# Substitutions in a nanobody designed against a 3'-5' exonuclease

Target, a 3'-5' exonuclease from Flavobacteriales: MYDKNKIVILDLEATCWEQNSSYQRSLSEIIEIGVCVLDINTGGITQNEGILVKPFKSEVSAFCTELTTLTQEMLDTKGVTLSEACMILREEYKTETLVWASYGEYDKKMLENQCRKWSILYPMNDNHINVKYVFLCT

Starting nanobody, numbered sequentially along the chain: QVQLVESGGGLVQAGGSLRLSCAASGSSLSDYSVGWYRQAPGKQRDFLAVISTRGRTNYADSVKGRFTISRDNAKNTAYLQMNSLKVEDTAVYYCAALYTKPDGTRYWGQGTQVTVSS

In silico complex, binder last:
Amino acid sequence: MYDKNKIVILDLEATCWEQNSSYQRSLSEIIEIGVCVLDINTGGITQNEGILVKPFKSEVSAFCTELTTLTQEMLDTKGVTLSEACMILREEYKTETLVWASYGEYDKKMLENQCRKWSILYPMNDNHINVKYVFLCT
Amino acid sequence: QVQLVESGGGLVQAGGSLRLSCAASGSSLSDYSVGWYRQAPGKQRDFLAVISTRGRTNYADSVKGRFTISRDNAKNTAYLQMNSLKVEDTAVYYCAALYTKPDGTRYWGQGTQVTVSS
């Protein structure tokens, strides 16, 4: 039974390049999972974390650092594997049961594709909300 | 598409301070890193500072300690506080909304002139 008063919010960062070929996009890997829990009754954020993820093959370019603030050294020293990050999501954020959200469908698809590519158990349930159509800061 | 408008530029004496604003419309800035850049005539556009969606910052060495980037997502605005300004800081200043998924797109503002006089 999931807690109807809480929503998990995801925001992903991935390796990226100024030249944006389809080949380069196929090489992109998740490097940070931003996750927090919104309490919809209070509007408050509980639990808030940026899980650093060490890419398997992709490298953090200077362009990627400029856009994300993430460096190869940060990921090498403090990053967990994507499998470990997914375990954190399941166990600490209850992502198999709580409704979850992202801005747009891109983050949902990226996490699905990366878990499939690396044979990792997908940590999110099917109860996803796309908040792209809500302009919360205006 | 996110649309950005810079403001707060102008003429200031060396040693002085300015605060630039980058107001967004059309989309929430909460989904974007925000960067500040500048371009003097005949020069490349230079990176100055970036603030990530989670508030982590990074600065070019030339401005570290003098400039501070911040964001206020409730106001859909980012800021660049510029202290201890020097004549070599004279440039057109641009903010950019930085979208990394998947393609690293930058959405630019129109720019605001900063002129530092001795």
């Amino acid at each position: 039974m999931y807690d109807k008063n809480k929503i998990v919010i995801l925001d992903l960062e991935a390796t990226c390049w100024e030249q944006n070929s389809s080949y380069q996009r196929s090489l992109s890997e998740i490097i940070e999972i931003g996750v927090c829990v919104l309490d919809i009754n209070t509007g408050g954020i509980t639990q808030n974390e940026g899980i650093l993820v060490k890419p398997f093959k992709s490298e953090v370019s200077a362009f990627c650092t400029e856009l994300t603030t993430l460096t190869q050294e940060m990921l090498d020293t403090k990053g967990v594997t994507l499998s470990e990050a997914c375990m954190i999501l399941r166990e600490e954020y209850k992502t198999e049961t709580l409704v979850w959200a992202s801005y747009g469908e891109y983050d949902k698809k990226m996490l699905e594709n990366q878990c499939r590519k690396w044979s990792i158990l997908y940590p999110m349930n099917d109860n996803h909300i796309n908040v792209k159509y809500v302009f919360l800061c205006t | 598409q996110v649309q950005l408008v810079e403001s707060g530029g102008g003429l200031v004496q060396a040693g002085g301070s300015l605060r630039l604003s980058c107001a967004a419309s059309g989309s929430s800035l909460s989904d974007y890193s925000v960067g500040w850049y500048r371009q003097a005539p005949g020069k490349q556009r230079d990176f100055l500072a970036v603030i990530s969606t989670r508030g982590r910052t990074n600065y070019a060495d030339s401005v570290k300690g003098r400039f501070t980037i911040s964001r206020d997502n409730a106001k859909n605005t980012a800021y660049l506080q510029m202290n201890s300004l020097k004549v070599e800081d004279t440039a057109v200043y641009y903010c950019a909304a930085l979208y990394t998924k998947p393609d690293g797109t930058r959405y630019w503002g129109q720019g605001t002139q900063v002129t530092v006089s001795s």

Every structure and every effect on binding described here came from computation rather than experiment.

1. The first mutant, D31P+T53Y+R54K, was predicted to be an impaired binder. In the starting design, CDR1 residue D31 lay against target Y103. In CDR2, T53 grazed target D11 and E13, while R54 hydrogen-bonded to target N48 and the E49 backbone. The mutant could not be placed reliably, and no one substitution could be blamed.

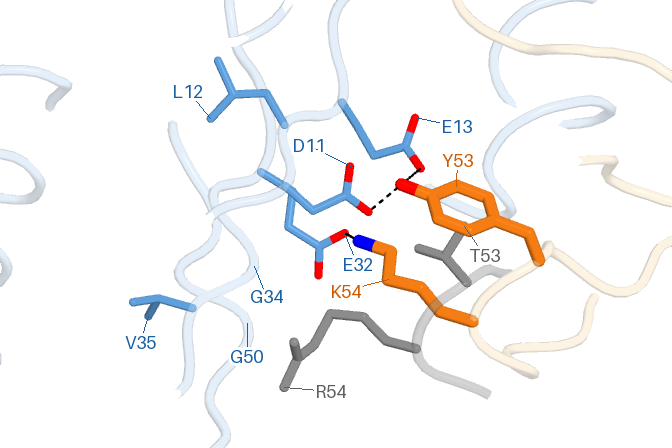
R54K and T53Y near target D11, E13, E32 and G34, with old side chains gray, new ones orange and target residues blue. Each close-up shows one of several predicted models, with close polar atoms joined by dashes; the text counts only contacts that most of the models share.

2. The R54Y mutant showed much poorer predicted binding. Besides its hydrogen bonds, arginine had packed along target strand residues G34, E49 and G50. Tyrosine gave no dependable model of the complex, probably because a rigid, neutral ring could not replace that flexible, charged hydrogen-bond donor.

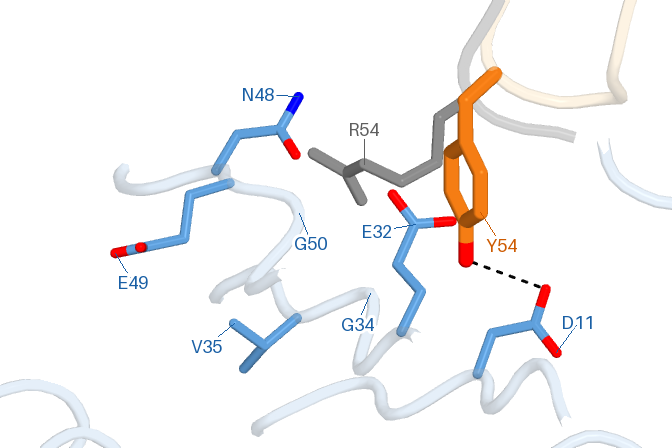
R54Y beside target G34, N48, E49 and G50.

3. Y99S, in CDR3, was a large predicted improvement and became the running best. Both side chains only brushed target L67, and the binder lost packing from V50 to target E66 and from R56 to target M74. The contacts did not explain the gain.

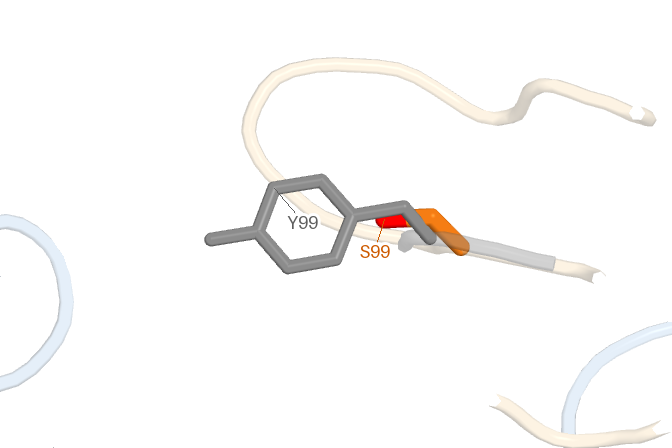
Y99S, with no target residue close enough to draw.

4. For S33R+G104N+T105F, predicted affinity fell sharply relative to the running best. In CDR1, R33 kept serine's hydrogen bond to the target L67 backbone and added a salt bridge to target E13. In CDR3, N104 gained a bond to the target W17 backbone, while F105 made no lasting contact. Losses elsewhere, including binder R56's bond to the target T68 backbone, may have outweighed these additions.

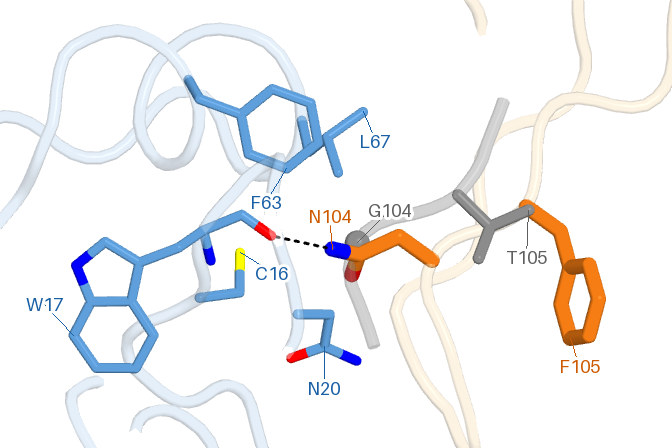
G104N and T105F near target W17, F63 and L67.

5. With S33R+S52E+T100R, predicted binding worsened greatly. Binder S33 had bonded to the target L67 backbone, S52 had rested on target T69, and T100 had bonded to target E13. No reliable complex emerged, perhaps because three larger, charged side chains crowded these close contacts.

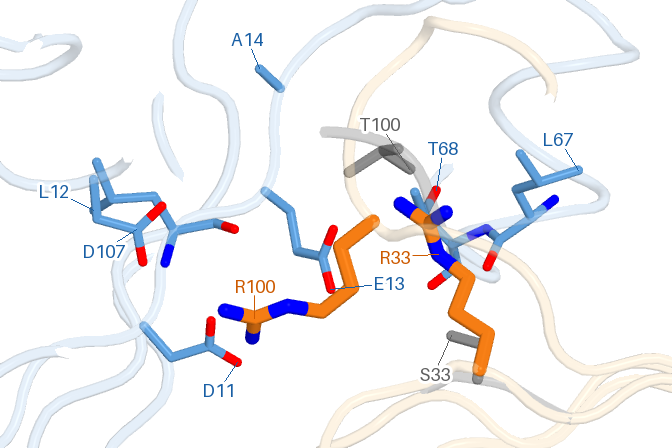
T100R and S33R near target E13, L67 and T68, with the mutant laid onto the earlier pose.

6. The S52K+R54T+R106S mutant was predicted to be a severely impaired binder. It replaced the serine against target T69, the arginine bonded to target N48, and the CDR3 arginine that formed salt bridges with target E18 and E66. Its position was uncertain, plausibly because two anchors had gone at once.

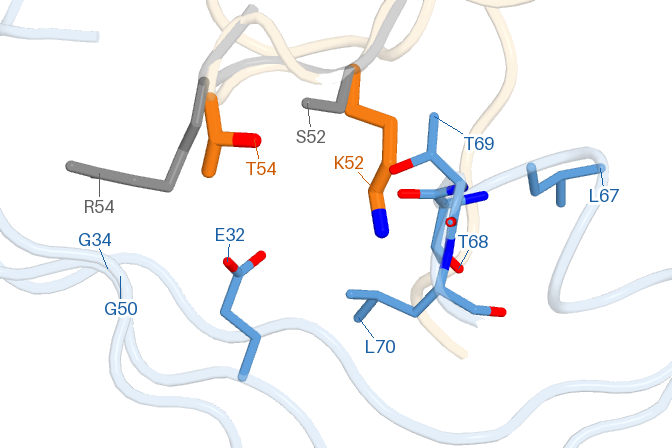
R54T and S52K near target E32, G34 and T69, with the mutant laid onto the earlier pose.

7. S33A showed much poorer predicted binding, with no trustworthy placement on the target. Alanine differs from serine only in lacking the hydroxyl, so the hydrogen bond to the target L67 backbone was probably important.

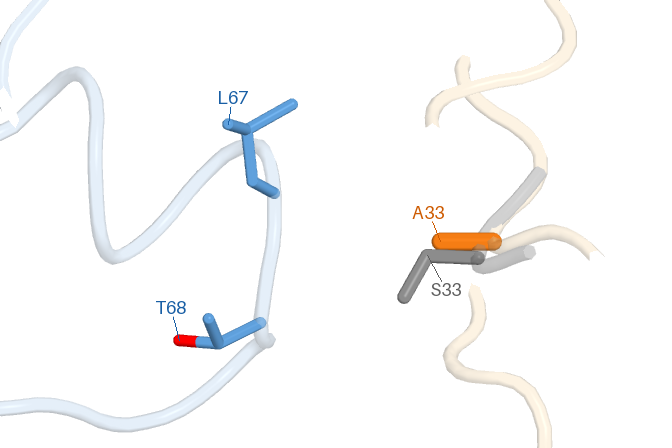
S33A beside target L67 and T68.

8. S28I+N58F+T100S was a predicted improvement and became the running best. Binder I28 packed on target F135, as serine had. In CDR2, asparagine had only grazed target T65 and T69, whereas F58 packed against both and target T71, their methyl groups plausibly suiting its ring. Binder S100 kept the bond to target E13 and added one to the A14 backbone, but packed less. No substitution could be credited alone.

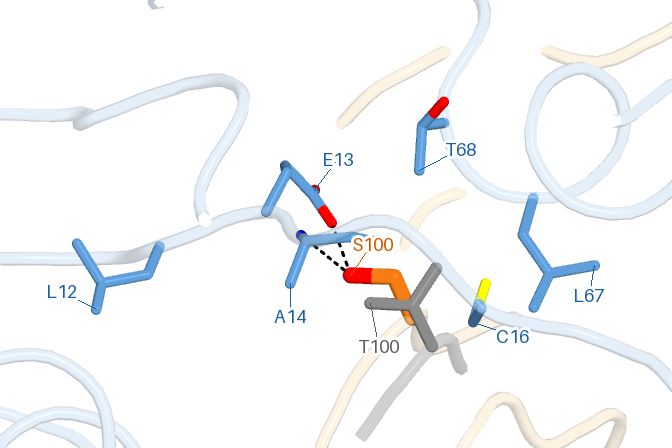
T100S among target E13, A14, C16 and L67.

9. For S52H, predicted affinity stayed about level. Histidine kept serine's packing on target T69, added T68, and hydrogen-bonded to target E13. However, binder S100 lost its bond to the target A14 backbone and binder D103 stopped packing on target R25, so gains and losses may have cancelled. Serine was retained.

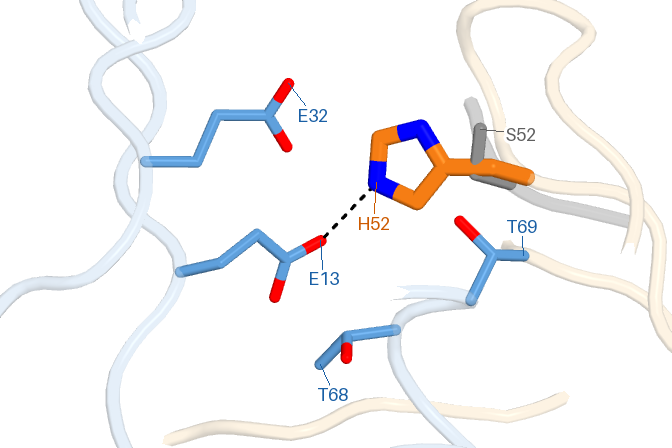
S52H beside target E13, T68 and T69.

10. With L98G, in CDR3, predicted binding improved, and the mutant became the running best. Leucine had packed on target L67, which glycine scarcely reached. Binder R106 now packed on L67, and binder S100 on target C16, suggesting that removing the side chain let the loop settle more closely.

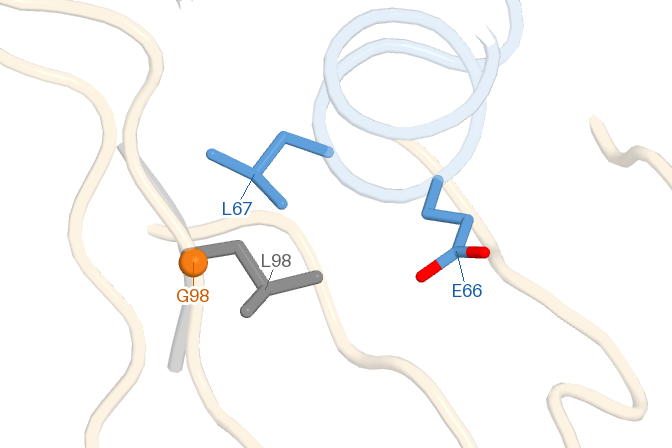
L98G near target E66 and L67.

11. The I28F mutant was predicted to be a roughly equivalent binder and was not kept. By then this CDR1 isoleucine had no persistent target contact, and phenylalanine merely brushed target Y133. The position appeared peripheral.

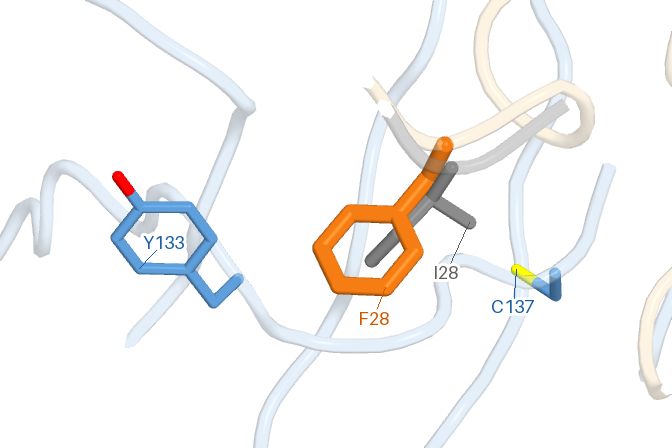
I28F near target Y133 and C137.

12. G104Q showed essentially unchanged predicted binding. Glycine had lightly touched target residues including W17, F63 and L67, while glutamine held no stable contact. Binder K101 lost its contacts with target L12, and binder S52 with target T69, at little apparent cost. Glycine stayed.

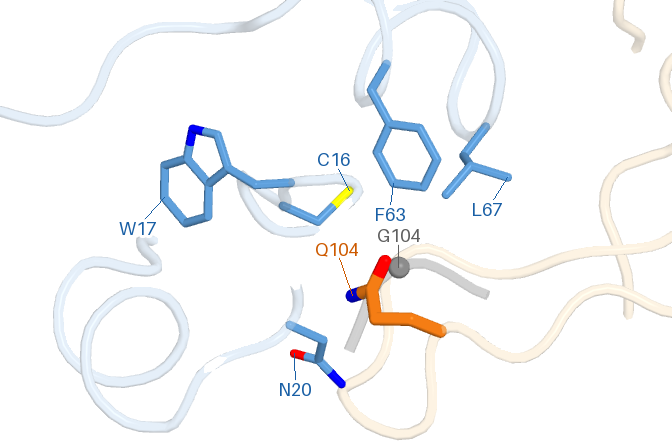
G104Q near target W17, N20, F63 and L67.

13. S52L was a large predicted impairment. The binder took a different pose, with leucine on target E84 and I88 instead of T69. Since histidine had been tolerated, size alone was an unlikely cause. Leucine may have been poorly suited to the polar surroundings near target E13.

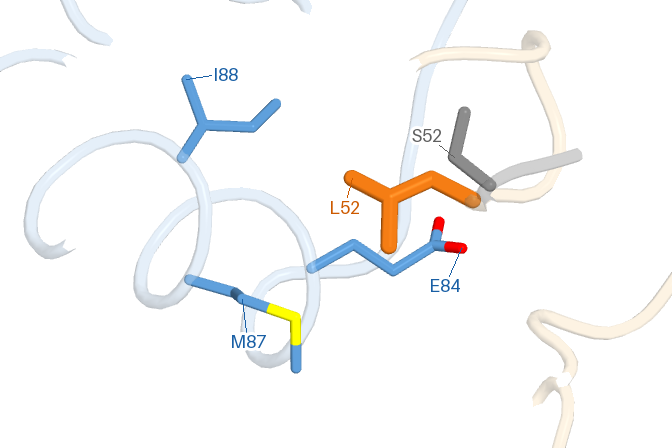
S52L near target E84, M87 and I88, with the old binder laid onto the new pose.

14. For S33W+V50N+F58T, predicted affinity fell steeply. Binder S33 had bonded to the target L67 backbone, V50 had packed on target E66 and T69, and F58 had covered the target's threonines. No convincing complex formed. Losing the serine hydroxyl might have sufficed, although the nonpolar packing was altered too.

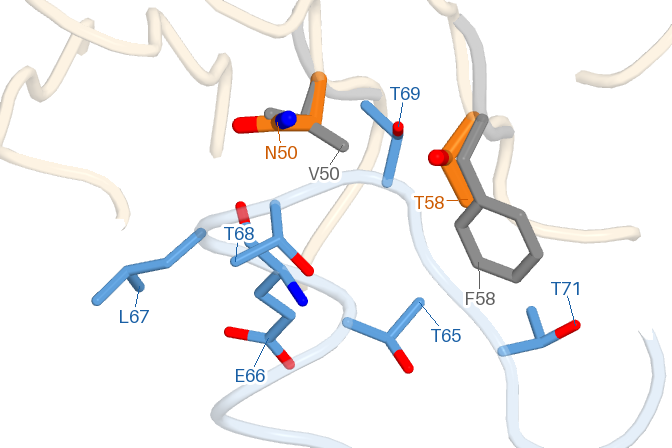
V50N and F58T near target T65, E66, T69 and T71, with the mutant laid onto the earlier pose.

15. With S30K+D31L+T53D, predicted binding held about steady, and the running best stood. Binder position 30 remained without stable contact. Binder L31 packed on target Y103, which aspartate had only skimmed, but binder D53 brought negative charge close to target D11 and E13. Packing and repulsion may have offset each other.

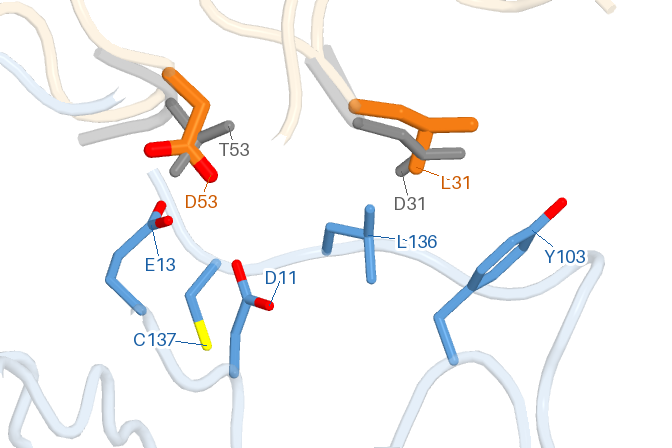
T53D and D31L near target D11, E13 and Y103.

16. The I51D+R56K+S100G mutant was predicted to be a severely impaired binder. In CDR2, D51 lost isoleucine's light touch on target T69. Binder K56 kept the salt bridge to target E32, but lost arginine's hydrogen bonds to target T68 and T69 and its packing on L70 and M74. Binder G100 gave up the bonds to target E13 and A14, and binder R54 lost its bonds too. These combined losses probably explained the decline.

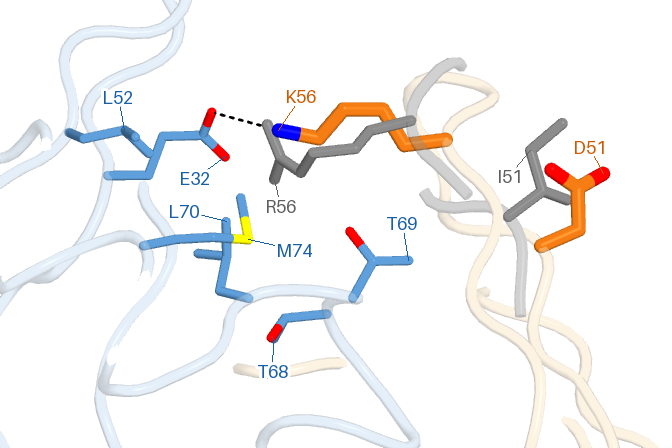
R56K and I51D near target E32, T68, T69 and M74.

The overall best was mutant 10, carrying S28I+N58F+L98G+Y99S+T100S. Its interface was confidently modelled, and its predicted binding was far better than the starting design's.

Final nanobody: QVQLVESGGGLVQAGGSLRLSCAASGSILSDYSVGWYRQAPGKQRDFLAVISTRGRTFYADSVKGRFTISRDNAKNTAYLQMNSLKVEDTAVYYCAAGSSKPDGTRYWGQGTQVTVSS

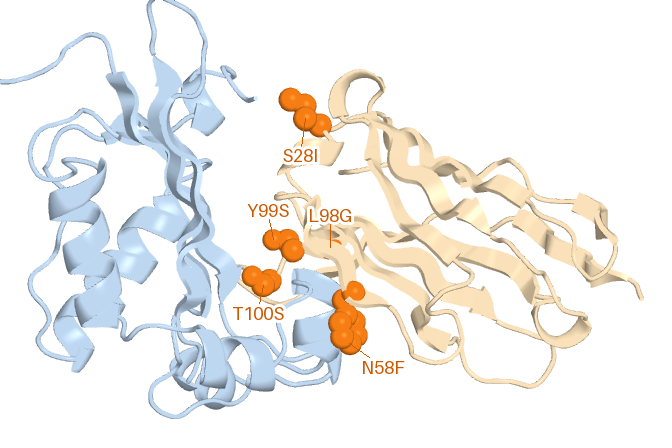
The final complex, with the target pale blue, the binder pale orange and side chains differing from the start as orange spheres.

The predictions favored a binder that gripped the target's T65 to T71 segment while pairing basic side chains with nearby acidic ones. Single substitutions supported serine at binder position 33, bonded to the target L67 backbone, and arginine at 54, reaching target N48 and E49. Position 52 accepted polar serine or histidine against target T69. In CDR3, glycine at 98 and serine at 99 were preferred to the bulkier originals.

Other preferences rested on combined substitutions or modelled contacts alone. They included arginine at binder position 56 for target E32, T68 and T69, an aromatic ring at 58 over the target's threonines, and a small hydroxyl side chain at 100 for target E13. Binder K101 paired with target D11 and D107, binder R106 with target E18 and E66, and binder D103 with target R25. Binder Y37, F47 and V50 packed around target E66.

The predictions argued against removing the hydroxyl at binder position 33, placing tyrosine at 54 or leucine at 52, and disturbing several polar anchors together. Extra contacts at positions 28 and 52 brought no clear predicted benefit by themselves.